# Side-chain changes in a nanobody against a HicA family toxin

The target was a type II toxin-antitoxin system HicA family toxin from Rhodocyclales.

Target sequence: MSNKAKQVARLRSLPADFTWDEATRLLKLCGFEQLKSKGGSGRKFRHGSGVKFFAHEPHPEPILKKYALEDLIEALQNAGEIE

Starting nanobody, numbered sequentially along the chain: QVQLQESGGGLVQPGGSLRLSCAASGDISSFKALGWYRQSPGKQRELVATIFSSGNTLHVYSVKGRFTISRENAKNAWYLQMNSLKPEDTGVYYCHARDNDAKESWGQGTQVTVSS

Folding the sequences together gives this model.
Amino acid sequence: MSNKAKQVARLRSLPADFTWDEATRLLKLCGFEQLKSKGGSGRKFRHGSGVKFFAHEPHPEPILKKYALEDLIEALQNAGEIE
Amino acid sequence: QVQLQESGGGLVQPGGSLRLSCAASGDISSFKALGWYRQSPGKQRELVATIFSSGNTLHVYSVKGRFTISRENAKNAWYLQMNSLKPEDTGVYYCHARDNDAKESWGQGTQVTVSS
């Protein structure tokens, strides 16, 4: 099973311990690039198709909330990278 | 503030079907995500399915292929069609809505029991 496929399977289980590093790695594997940010915790990503994803980098714990995981899944679906 | 009310729960045999309905007191077209969660005895509430404002859906692995979420904006309602029910699907099912500011609204819950 590919690293992308393993990460997608993990994300779809909506785990309570999904990290920011896991999210950014998965976005990169799926063809998103991180755009420059200007202060604050907001982070922006763009896919070659034009699909964008925005999230706040979590602090102090690097763990994403479930709604952020849902939104990440939707962004990957919109980009055509997952079903 | 939007109020949510579930209906359609009950007792059903394994392999059976139920359709849950969530009725909202106001316009649902502006919510980012509409969903269903469930809570089994002794466990935490878990996501079952979500339908996004884009029309995309998300079903957790354990229900994919058996449950289908849908929405009717004109009726301010969304639904969970549950087919091929199993005893492990037993629990209290809650409808859920999340707006663009990540503010959540929850229903009161409806019991689903899958038992012979």

All structures and effects on binding described here were computed by a predictive model, not measured in a laboratory.

## Trial 1: Tryptophan in place of Leu58

Tryptophan in place of Leu58, in the binder's CDR2 loop, ranked far below the starting design, which remained the reference. Leucine had packed against target Ile73, whereas the variant could not be placed with confidence. The indole ring may have been too bulky for this site.

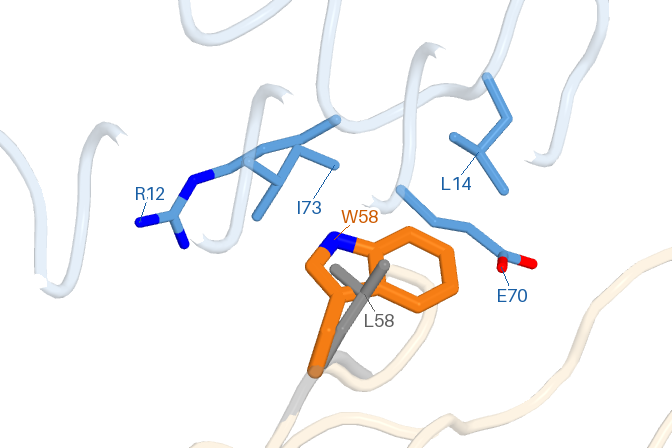
Tryptophan (orange) in place of Leu58 (gray), with target Arg12, Leu14, Glu70 and Ile73 in blue. These views use one predicted model apiece and draw its polar contacts as dashes; the text goes by what most predictions agree on, which may be fewer bonds.

## Trial 2: Histidine in place of Lys32, glutamate in place of Ser54

The calculation strongly disfavored histidine in place of Lys32 (CDR1) combined with glutamate in place of Ser54 (CDR2). Both original residues had engaged target Glu74, lysine through a salt bridge and serine through a hydrogen bond. No reliable complex emerged, plausibly because histidine is mostly neutral and the new carboxylate would repel that glutamate.

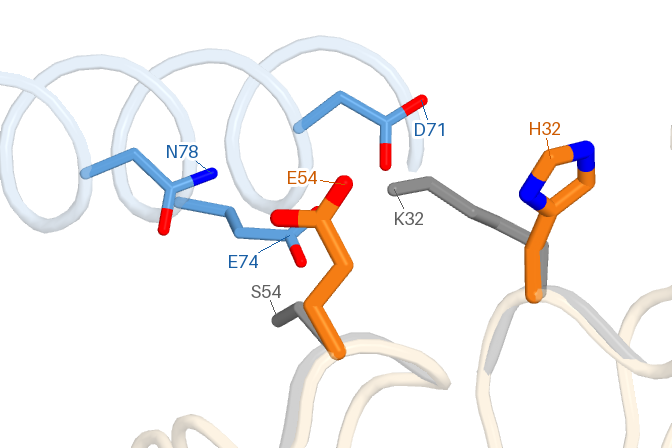
Histidine in place of Lys32 and glutamate in place of Ser54, overlaid on the reference pose beside target Asp71, Glu74 and Asn78.

## Trial 3: Glycine in place of Ser54, aspartate in place of Arg98

Glycine in place of Ser54, with aspartate in place of Arg98 (CDR3), was expected to hurt greatly. The arginine had rested against target Tyr67 and formed salt bridges with target Glu70 and Asp71. Reversing its charge, removing the serine's hydrogen bond, or both could explain why the binding mode became uncertain.

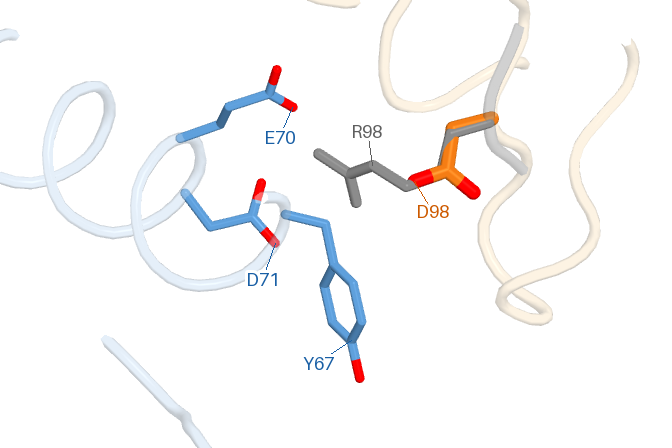
Aspartate in place of Arg98, overlaid on the reference pose beside target Tyr67, Glu70 and Asp71.

## Trial 4: Asparagine in place of Ser54

On its own, asparagine in place of Ser54 ranked far lower than the reference and gave no dependable pose. An amide can also donate hydrogen bonds, so the contact with target Glu74 may have depended on the short reach and geometry of serine's hydroxyl.

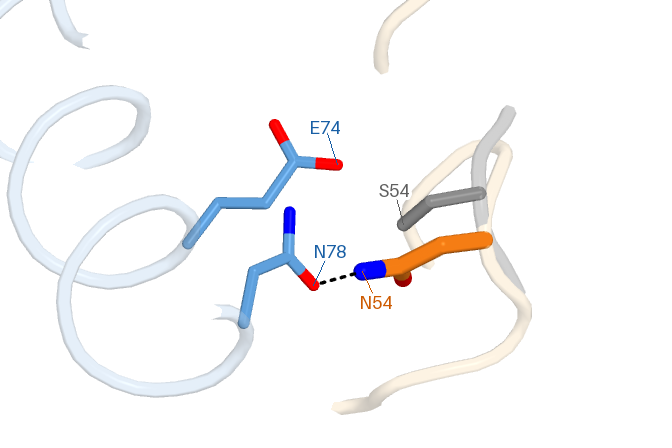
Asparagine in place of Ser54, with target Glu74 and Asn78.

## Trial 5: Arginine in place of Ser54, alanine in place of Leu58

Arginine in place of Ser54 together with alanine in place of Leu58 was disfavored, though less severely than the preceding variants. Alanine probably gave up packing against target Ile73, while arginine's charge might have partly compensated near target Glu74. The pose was too uncertain to confirm either idea.

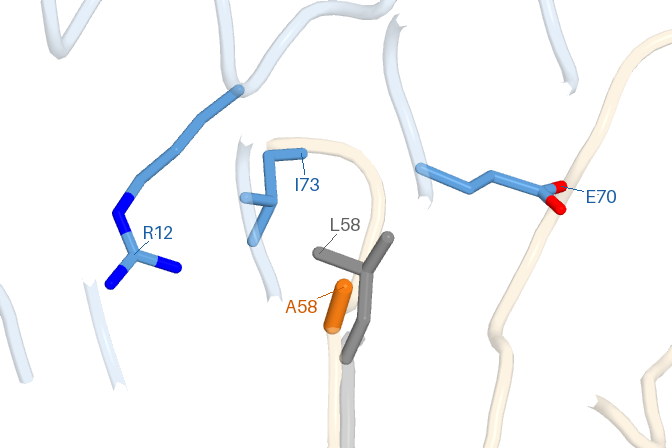
Alanine in place of Leu58, with target Arg12, Glu70 and Ile73.

## Trial 6: Arginine in place of Phe52, aspartate in place of Ala102

With arginine in place of Phe52 (CDR2) and aspartate in place of Ala102 (CDR3), the design ranked far lower. The phenyl ring had lain across target Glu70 and Glu74, and the alanine against target Tyr67. The variant found no clear position, perhaps because it lost the ring's flat packing surface or brought negative charge toward an acidic helix.

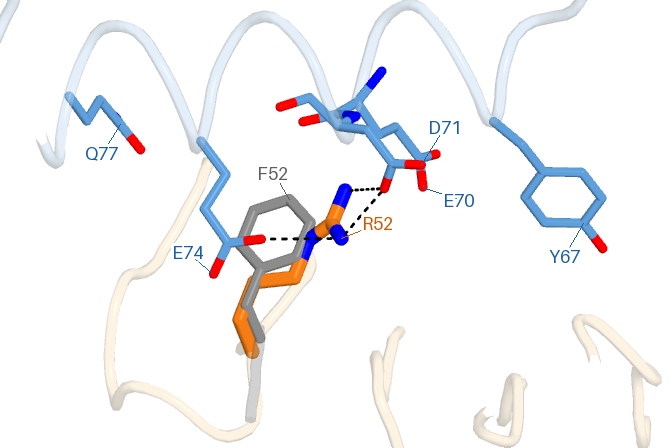
Arginine in place of Phe52, with target Tyr67, Glu70, Asp71, Glu74 and Gln77.

## Trial 7: Proline in place of Thr50

Proline in place of Thr50, in CDR2, was heavily disfavored. Threonine had made only light contact with target Glu70, which hardly explained the loss of a credible pose. Proline lacks a backbone NH and restricts the chain, so it may have distorted the strand leading into the loop.

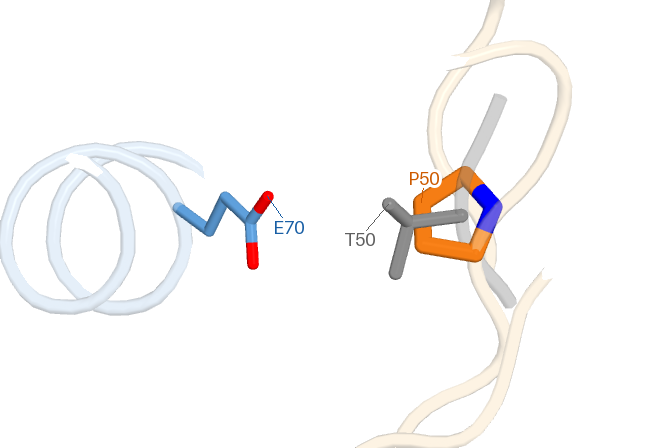
Proline in place of Thr50, with target Glu70.

## Trial 8: Phenylalanine in place of Arg98

Phenylalanine in place of Arg98 was expected to hurt substantially, and the starting design remained the reference. A ring could in principle pack against target Tyr67, but it could not replace the salt bridges to target Glu70 and Asp71. The absence of a convincing complex suggested that this position needed its positive charge.

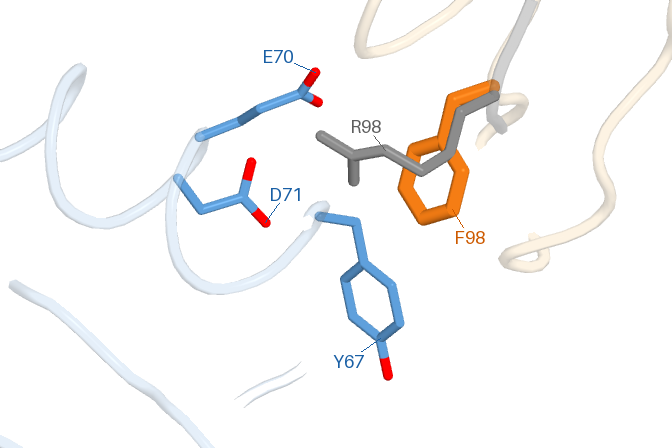
Phenylalanine in place of Arg98, superimposed on the reference pose near target Tyr67, Glu70 and Asp71.

## Trial 9: Threonine in place of Asn56, aspartate in place of Arg98

Pairing threonine in place of Asn56 (CDR2) with aspartate in place of Arg98 ranked far lower. The asparagine had touched target Gln77 and hydrogen-bonded to target Asn78, but the variant's contacts could not be assigned reliably. Charge reversal at binder position 98 was again a likely cause, leaving threonine's own effect unknown.

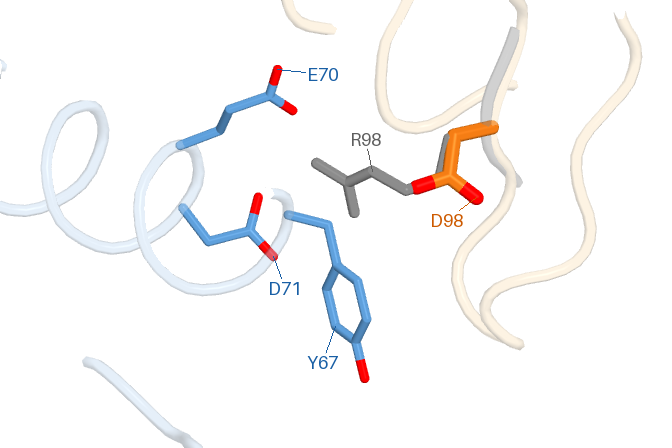
Aspartate in place of Arg98, superimposed on the reference pose near target Tyr67, Glu70 and Asp71.

## Trial 10: Arginine in place of Lys32, histidine in place of Ala102

Arginine in place of Lys32, with histidine in place of Ala102, ranked higher and became the reference. Where lysine had paired only with target Glu74, arginine also bridged to target Asp71. Histidine kept the packing against target Tyr67, and binder Asn56 shifted its packing from target Gln77 to Glu74. A broad guanidinium group suits neighboring carboxylates and may explain the gain, although neither change was tested alone.

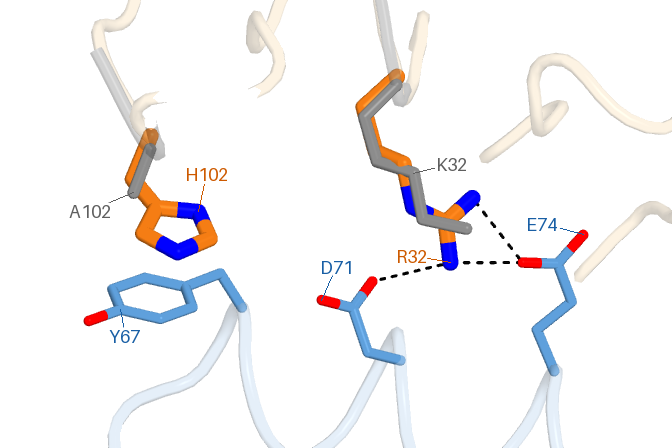
Arginine in place of Lys32 and histidine in place of Ala102, with target Tyr67, Asp71 and Glu74.

## Trial 11: Serine in place of Asp101

Serine in place of Asp101, in CDR3, ranked about level with the new reference and was not kept. Neither side chain touched the target consistently. Binder Leu58 gained packing against target Arg12, without evident benefit.

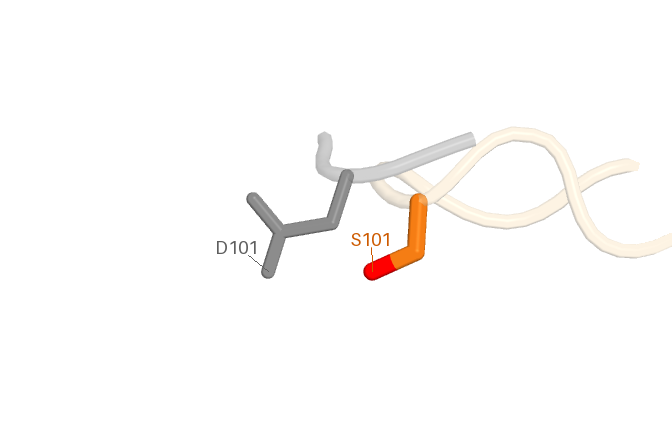
Serine in place of Asp101, with no target residue near enough to show.

## Trial 12: Lysine in place of Arg32, asparagine in place of Phe52

Lysine in place of Arg32 alongside asparagine in place of Phe52 was strongly disfavored, with no well-defined complex. Lysine had supported a pose in the starting design, though without reaching target Asp71. Suspicion therefore fell more on the loss of aromatic packing over target Glu70 and Glu74.

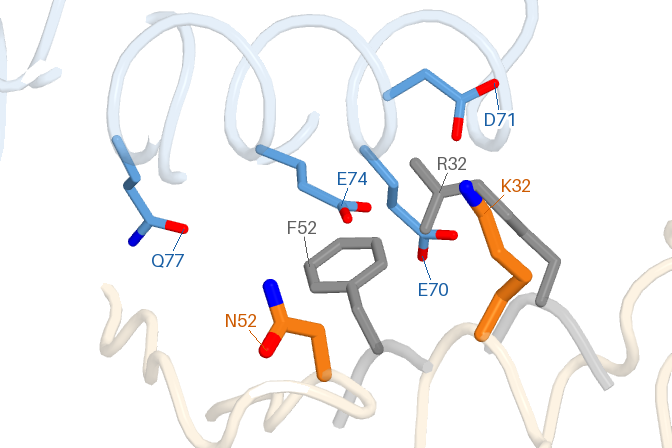
Lysine in place of Arg32 and asparagine in place of Phe52, with target Glu70, Asp71, Glu74 and Gln77.

## Trial 13: Tyrosine in place of Arg32

Tyrosine in place of Arg32 ranked far below the reference. A neutral phenol cannot form arginine's salt bridges with target Asp71 and Glu74, which was probably why the binder could no longer be positioned reliably.

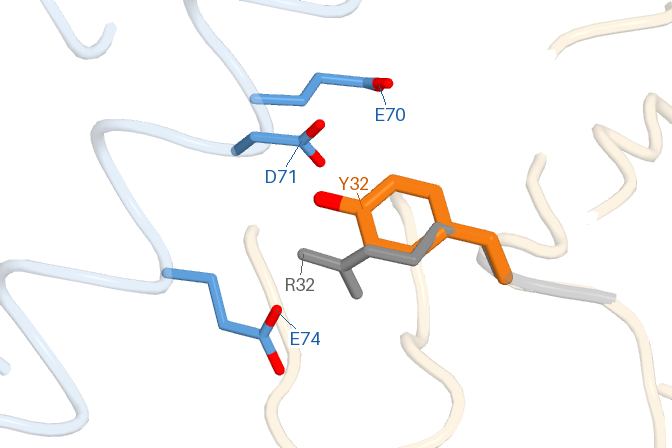
Tyrosine in place of Arg32, overlaid on the reference pose beside target Glu70, Asp71 and Glu74.

## Trial 14: Glutamine in place of Arg32, phenylalanine in place of His102

Glutamine in place of Arg32, with phenylalanine in place of His102, was expected to hurt badly. The uncertain pose left open whether phenylalanine could take over histidine's contact with target Tyr67. Glutamine is polar but uncharged, so the result was consistent with a need for positive charge at binder position 32.

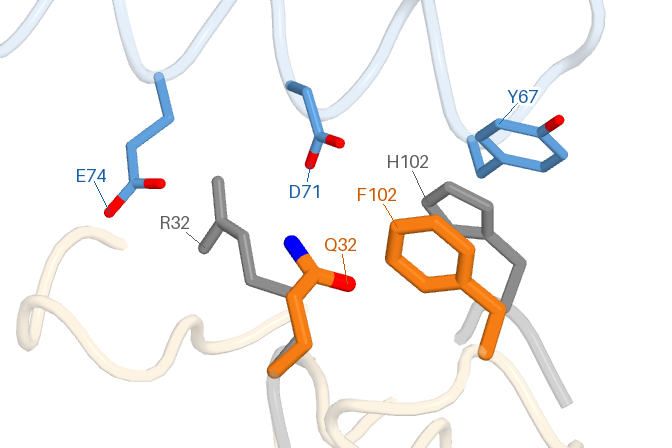
Glutamine in place of Arg32 and phenylalanine in place of His102, overlaid on the reference pose beside target Tyr67, Asp71 and Glu74.

## Trial 15: Arginine in place of Ser30, asparagine in place of Leu58

Arginine in place of Ser30 (CDR1), with asparagine in place of Leu58, was strongly favored by the calculation, and both changes entered the reference. Binder position 30 made no lasting contact before or after. Leucine had packed against target Leu14 and Ile73; asparagine retained the Ile73 contact, lay against target Arg12 and hydrogen-bonded to its backbone and side chain.

Elsewhere, binder Tyr37 gained a hydrogen bond to target Lys66, and binder Leu47 and Val60 settled against target Ser13. Binder Thr50 lost a hydrogen bond to target Glu70, and binder Arg98 lost its salt bridge to target Asp71. The amide's new bonds offered the most direct explanation, but the added positive charge may also have contributed.

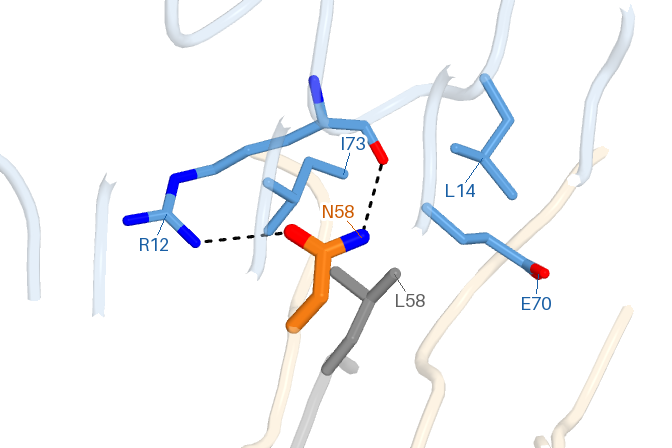
Asparagine in place of Leu58, with target Arg12, Leu14, Glu70 and Ile73.

## Trial 16: Phenylalanine in place of Asn100

Phenylalanine in place of Asn100, in CDR3, ranked higher and was carried forward. Neither residue held a steady contact with the target, and target Lys66 lost both its hydrogen bond to binder Tyr37 and a salt bridge to binder Glu104. The contacts did not explain the improvement.

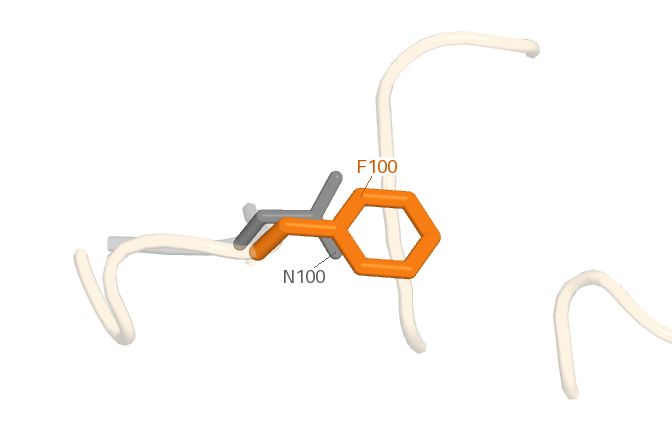
Phenylalanine in place of Asn100, with no target residue near enough to show.

## The resulting design and the target's preferences

The best design was that of trial 16, which ranked far above the start and had a confidently predicted interface. It differed from the starting nanobody by carrying Arg30, Arg32, Asn58, Phe100 and His102.

Final sequence: QVQLQESGGGLVQPGGSLRLSCAASGDISRFRALGWYRQSPGKQRELVATIFSSGNTNHVYSVKGRFTISRENAKNAWYLQMNSLKPEDTGVYYCHARDFDHKESWGQGTQVTVSS

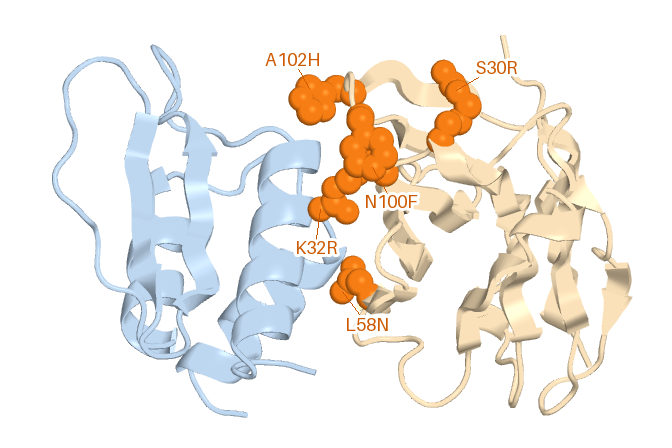
The whole final complex, with the target in pale blue, the binder in pale orange and the changed side chains as orange spheres.

The predictions favored positive side chains facing the target's acidic helix, with binder Arg32 pairing with target Asp71 and Glu74, and binder Arg98 with target Glu70. In CDR2, they favored an aromatic Phe52 over target Glu70, Ile73 and Glu74, a small hydroxyl at position 54 for target Glu74, and a compact amide at position 58 for target Arg12. Support for Phe52 and Asn58 came only from paired changes.

Around this core, binder Asn56 hydrogen-bonded to target Glu74 and Asn78, the backbone of binder Thr57 bonded to target Gln77, and binder His102 rested on target Tyr67. The framework added Leu47, Val60 and Tyr61 against the patch formed by target Met1, Ser13 and Leu14, and Lys64 in a salt bridge with target Glu83.

On the binder, the predictions argued against neutral residues at position 32, neutral or acidic ones at 98, replacing Phe52 or Ser54, a bulky ring at 58, and proline at 50.